Student: The target is a cupin type-2 domain-containing protein from Streptomyces: MGGQQATVRTAGARKPSAPAGRKIVIPPGGCTGWHYHRVRLDAVVLAGTLTRVLHDGTIAVHRAGTAFVEPAGIRHLHLGHNLGSEPVVLHVTPALPPGTPFSIPAPAPHGVTPAVCREHAGEPVPPG
The starting antibody Fv is: VH: QVQLVQSGAEVKKPGASVKVSCKGSGYTFAKSYMHWVRQAPGQRLEWIGEIYPETGHTKYNQKFKGRVTLTVDISASTAYMELSSLRSEDTAVYYCARNGLDLDYNYLDIWGQGTLVTVSS VL: DVVMTQSPLSLPVTPGEPASISCRSSQSLLYIPGNSLLNWYLQKPGQSPQLLIYGVSNRDSGVPDRFSGSGSGTDFTLKISRVEAEDVGVYYCMQTRYFPYTFGQGTKVEIK

Tutor: Every structure and binding effect we discuss is predicted by computation rather than measured in a laboratory.

Student: Numbering each chain sequentially, what does heavy-chain D104E do?

Tutor: D104, in CDR-H3, hydrogen-bonds to target Y36 and lies against target R38, forming a salt bridge. The variant is predicted to bind far worse, and has no reliable pose. Glutamate keeps the charge, so its extra length probably misplaces the carboxylate. The starting design remains our baseline.

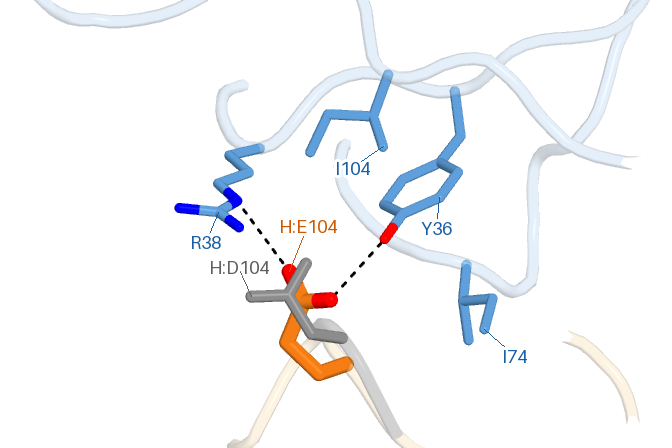
Heavy-chain D104E, with the old side chain gray, the new one orange, and target Y36, R38, I74 and I104 blue. These views use one predicted model apiece and draw its polar contacts as dashes; the text counts only contacts that most of the models share.

Student: What about light-chain Y101N?

Tutor: This CDR-L3 tyrosine only grazes target R75. The mutation is predicted to destabilize the complex severely, leaving the binder's placement uncertain, so Y101 stays. Such a faint contact doesn't explain the loss, though the ring may support neighboring loops.

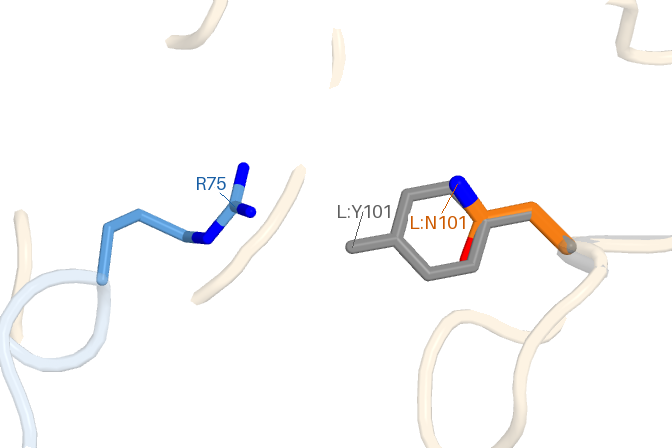
Light-chain Y101N, overlaid on the baseline pose, with target R75.

Student: How does heavy-chain L103E fare?

Tutor: L103, in CDR-H3, rests against target R38, A72 and G73, and its backbone hydrogen-bonds to that of target I74. The variant is a better predicted binder and becomes the baseline. Glutamate preserves those contacts, while heavy-chain N106 gains contact with target I74. A negative charge plausibly suits the nearby arginine, although no new salt bridge appears.

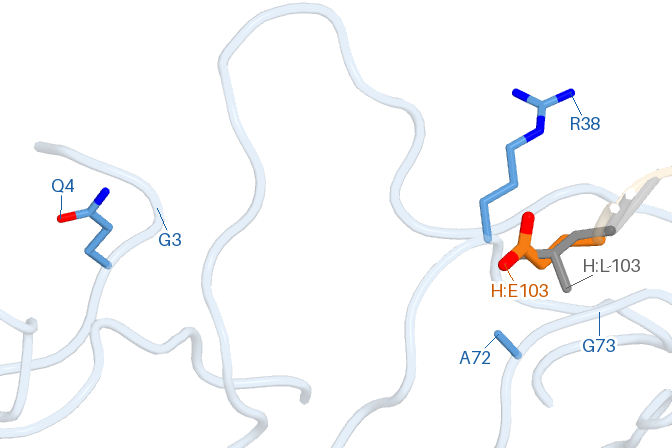
Heavy-chain L103E with target G3, Q4, R38, A72 and G73.

Student: With E103 in place, what does heavy-chain Y52T do?

Tutor: Y52, in CDR-H2, leans on target H76. With threonine, the design is predicted to bind much worse, so tyrosine is retained. No dependable pose emerges, but a short, branched side chain probably cannot reach the histidine as the ring does.

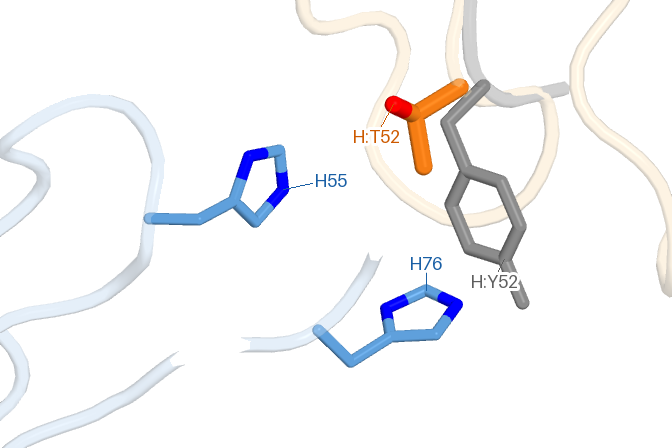
Heavy-chain Y52T, placed on the baseline pose, with target H55 and H76.

Student: And heavy-chain N106Y?

Tutor: N106, in CDR-H3, sits against target I74 and R75. This variant is a far poorer predicted binder and is set aside. Its contacts cannot be assigned with confidence; the space may suit a compact polar amide and be too tight for an aromatic ring.

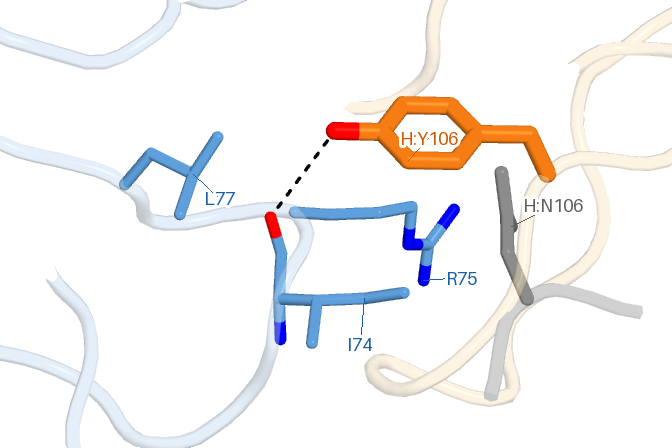
Heavy-chain N106Y with target I74, R75 and L77.

Student: What happens with heavy-chain D104H?

Tutor: The baseline aspartate still engages target Y36 and R38. Histidine is predicted to destabilize the complex greatly, with no trustworthy binding arrangement. Being bulkier and lacking negative charge, it presumably cannot replace the salt bridge. D104 stays.

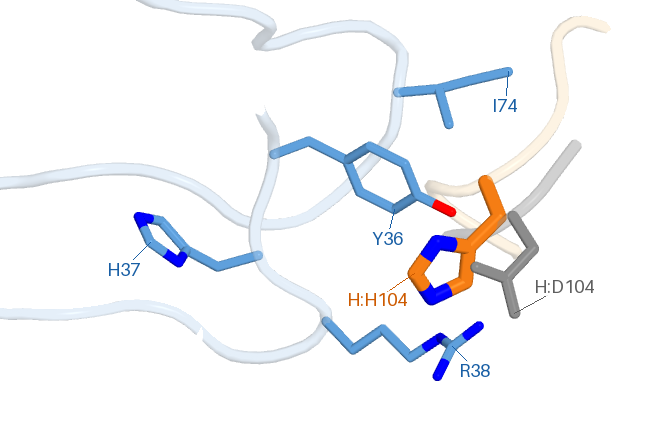
Heavy-chain D104H, overlaid on the baseline pose, with target Y36, H37, R38 and I74.

Student: And heavy-chain D104P?

Tutor: This replaces the same partner of target Y36 and R38. The variant is predicted to bind far worse and is dropped. Its pose is unresolved, but proline has no carboxylate and may also distort the loop. Together with glutamate and histidine, it suggests that both charge and length matter here.

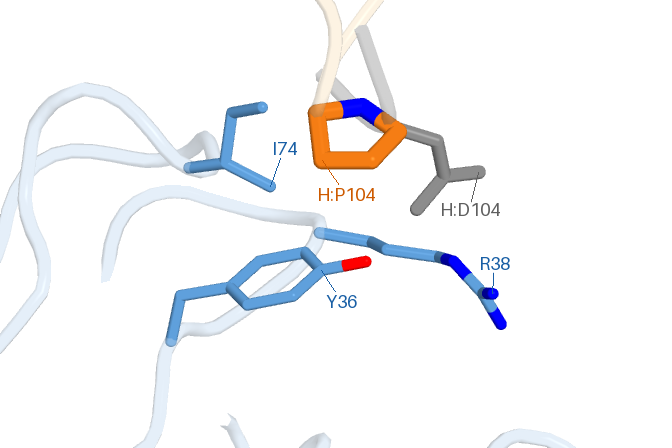
Heavy-chain D104P, placed on the baseline pose, with target Y36, R38 and I74.

Student: What does heavy-chain E50Y change?

Tutor: E50, in CDR-H2, forms a salt bridge with target R75. The tyrosine variant is a much poorer predicted binder that cannot be positioned reliably, so E50 remains. A large neutral ring probably deprives the arginine of its countercharge and may crowd it too.

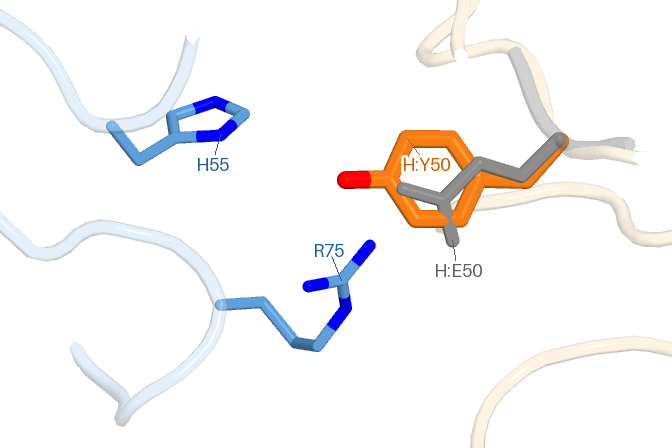
Heavy-chain E50Y, overlaid on the baseline pose, with target H55 and R75.

Student: How about heavy-chain Y33Q?

Tutor: Y33, in CDR-H1, lies against target H55 and R75, hydrogen-bonding to the histidine and to the arginine's backbone. The mutation is predicted to destabilize the complex sharply and is not kept. There is no convincing pose to inspect. Glutamine can form hydrogen bonds, but probably cannot stand in for the ring's broad, rigid surface.

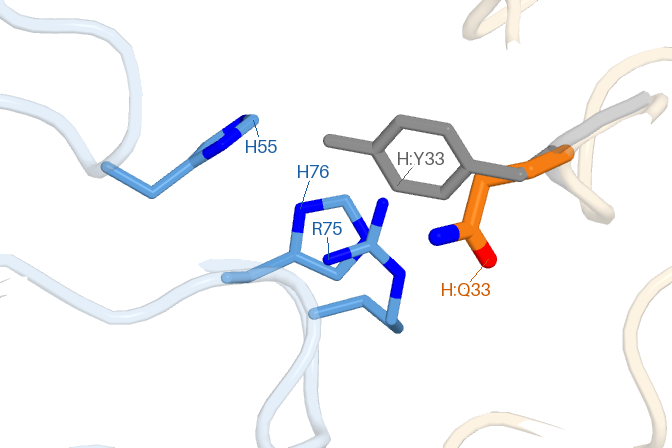
Heavy-chain Y33Q, placed on the baseline pose, with target H55, R75 and H76.

Student: What is the effect of heavy-chain Y105H?

Tutor: Y105, in CDR-H3, makes only glancing contact with target I74. The variant is predicted to bind better, so H105 joins E103 in the baseline. Histidine touches that isoleucine just as lightly, and the contacts leave the gain unexplained.

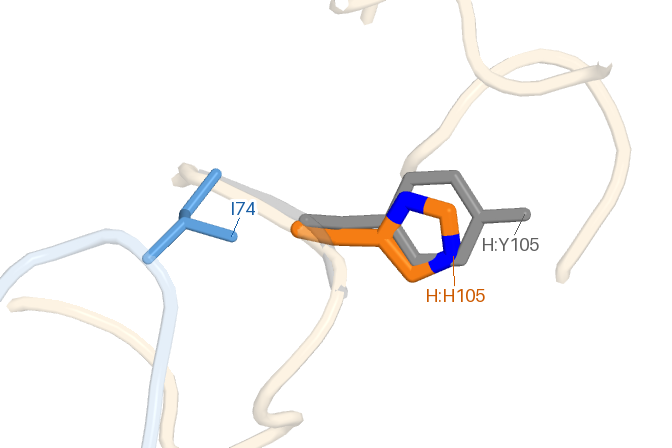
Heavy-chain Y105H with target I74.

Student: And heavy-chain Y33L?

Tutor: In the current baseline, Y33's one steady contact is its packing against target R75. Leucine gives a far poorer predicted binder with an uncertain pose, so tyrosine stays. Neither polar glutamine nor hydrophobic leucine substitutes, which suggests that the flat aromatic face against the arginine matters.

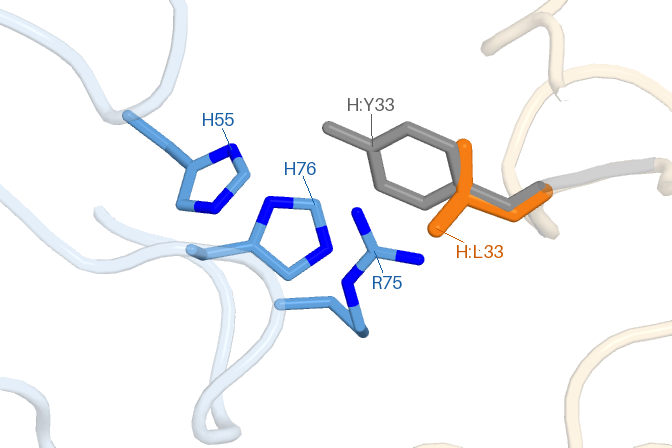
Heavy-chain Y33L, overlaid on the baseline pose, with target H55, R75 and H76.

Student: What about light-chain Y31F?

Tutor: Y31, in CDR-L1, nestles against target I74, A106 and P107. The mutation is predicted to stabilize the complex and is carried into the baseline. Phenylalanine keeps those contacts and adds target L77, while the backbone of light-chain F99 gains a hydrogen bond to target H110. Removing the hydroxyl probably lets the ring settle more closely into this nonpolar patch.

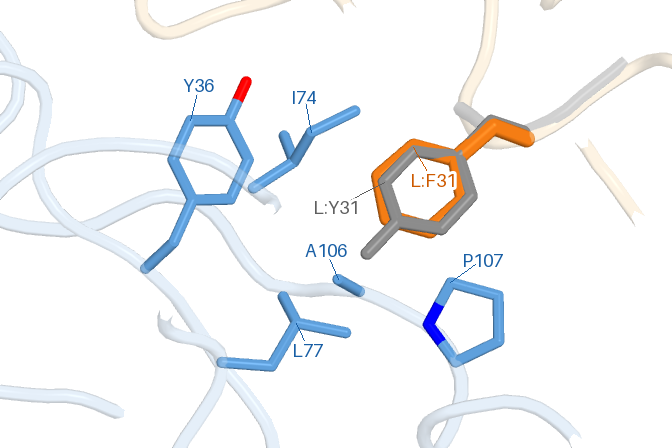
Light-chain Y31F with target Y36, I74, L77, A106 and P107.

Student: How does heavy-chain K31D compare?

Tutor: K31, in CDR-H1, has no persistent contact with the target in the baseline. The variant is predicted to bind about equally well, so lysine is retained. Aspartate finds no lasting partner either, which likely explains why reversing the charge matters so little. Heavy-chain D104 loses its packing against target Y36, without evident cost.

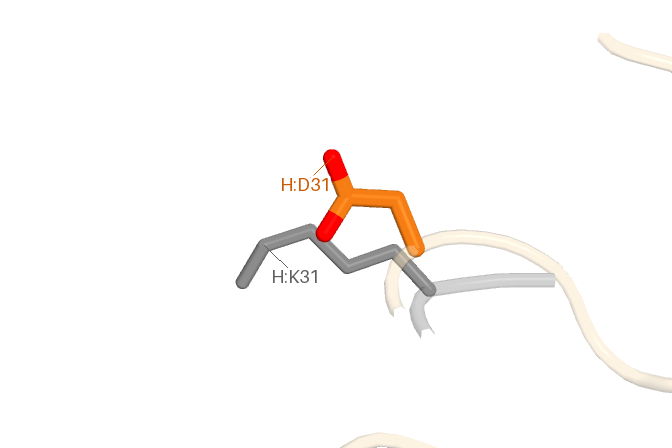
Heavy-chain K31D, with no target residue near enough to be drawn.

Student: And heavy-chain N106L?

Tutor: The asparagine still touches target I74 and R75. With leucine, the design is predicted to bind worse, and the baseline stands. Leucine contacts the arginine but not the isoleucine, and the hydrogen bond from light-chain F99 to target H110 disappears. The loss is milder than with tyrosine, consistent with a site that prefers a small polar side chain.

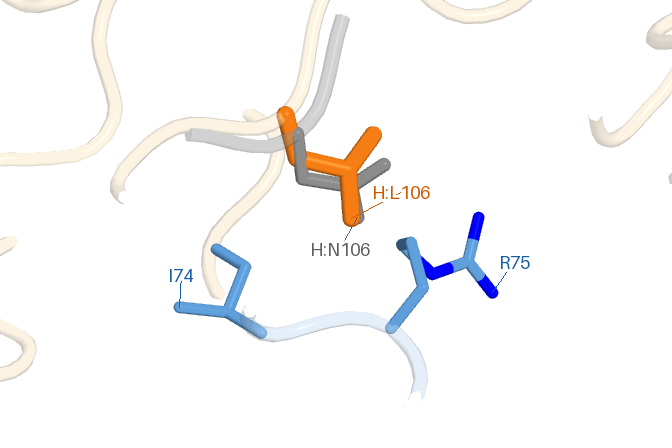
Heavy-chain N106L with target I74 and R75.

Student: Which design comes out best overall?

Tutor: The one combining heavy-chain L103E/Y105H with light-chain Y31F is predicted to bind far better than the start, with a confidently modelled interface. Its sequence is: VH: QVQLVQSGAEVKKPGASVKVSCKGSGYTFAKSYMHWVRQAPGQRLEWIGEIYPETGHTKYNQKFKGRVTLTVDISASTAYMELSSLRSEDTAVYYCARNGLDEDHNYLDIWGQGTLVTVSS VL: DVVMTQSPLSLPVTPGEPASISCRSSQSLLFIPGNSLLNWYLQKPGQSPQLLIYGVSNRDSGVPDRFSGSGSGTDFTLKISRVEAEDVGVYYCMQTRYFPYTFGQGTKVEIK

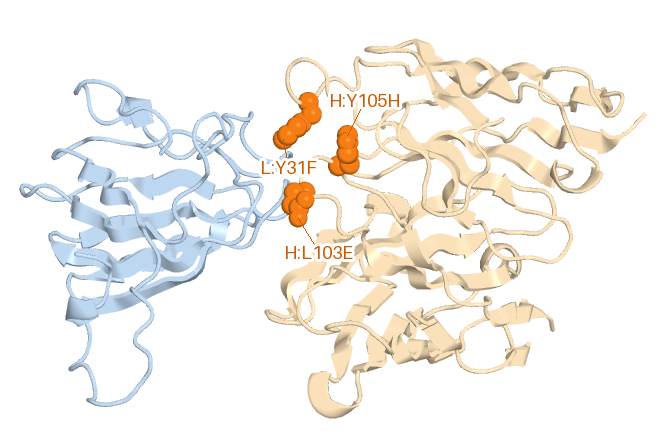
The whole final complex, with the target pale blue, the binder pale orange, and side chains that differ from the start as orange spheres.

Student: So what does this target want from a binder?

Tutor: The predictions favor closely fitted acidic partners for two arginines in the target's loops. Target R75 pairs with heavy-chain E50 and is surrounded by the ring of heavy-chain Y33 and the small amides of heavy-chain N99 and N106. Target R38 pairs with the short aspartate at heavy-chain 104, which also hydrogen-bonds to target Y36. Beside it, glutamate is preferred to leucine at heavy-chain 103, where the backbone holds target I74.

They also favor aromatic rings around these charges: heavy-chain Y52 against target H76, and light-chain F31 on the nonpolar patch of target I74, L77, A106 and P107. Light-chain Y98 and F99 meet target H110, though no variant tests them. Heavy-chain H105 and light-chain Y101 are preferred despite minimal contact, so a light touch doesn't make a position freely replaceable. For predicted binding, avoid removing either salt bridge, lengthening heavy-chain D104, enlarging heavy-chain N106, or trading the interface tyrosines for smaller, nonaromatic side chains.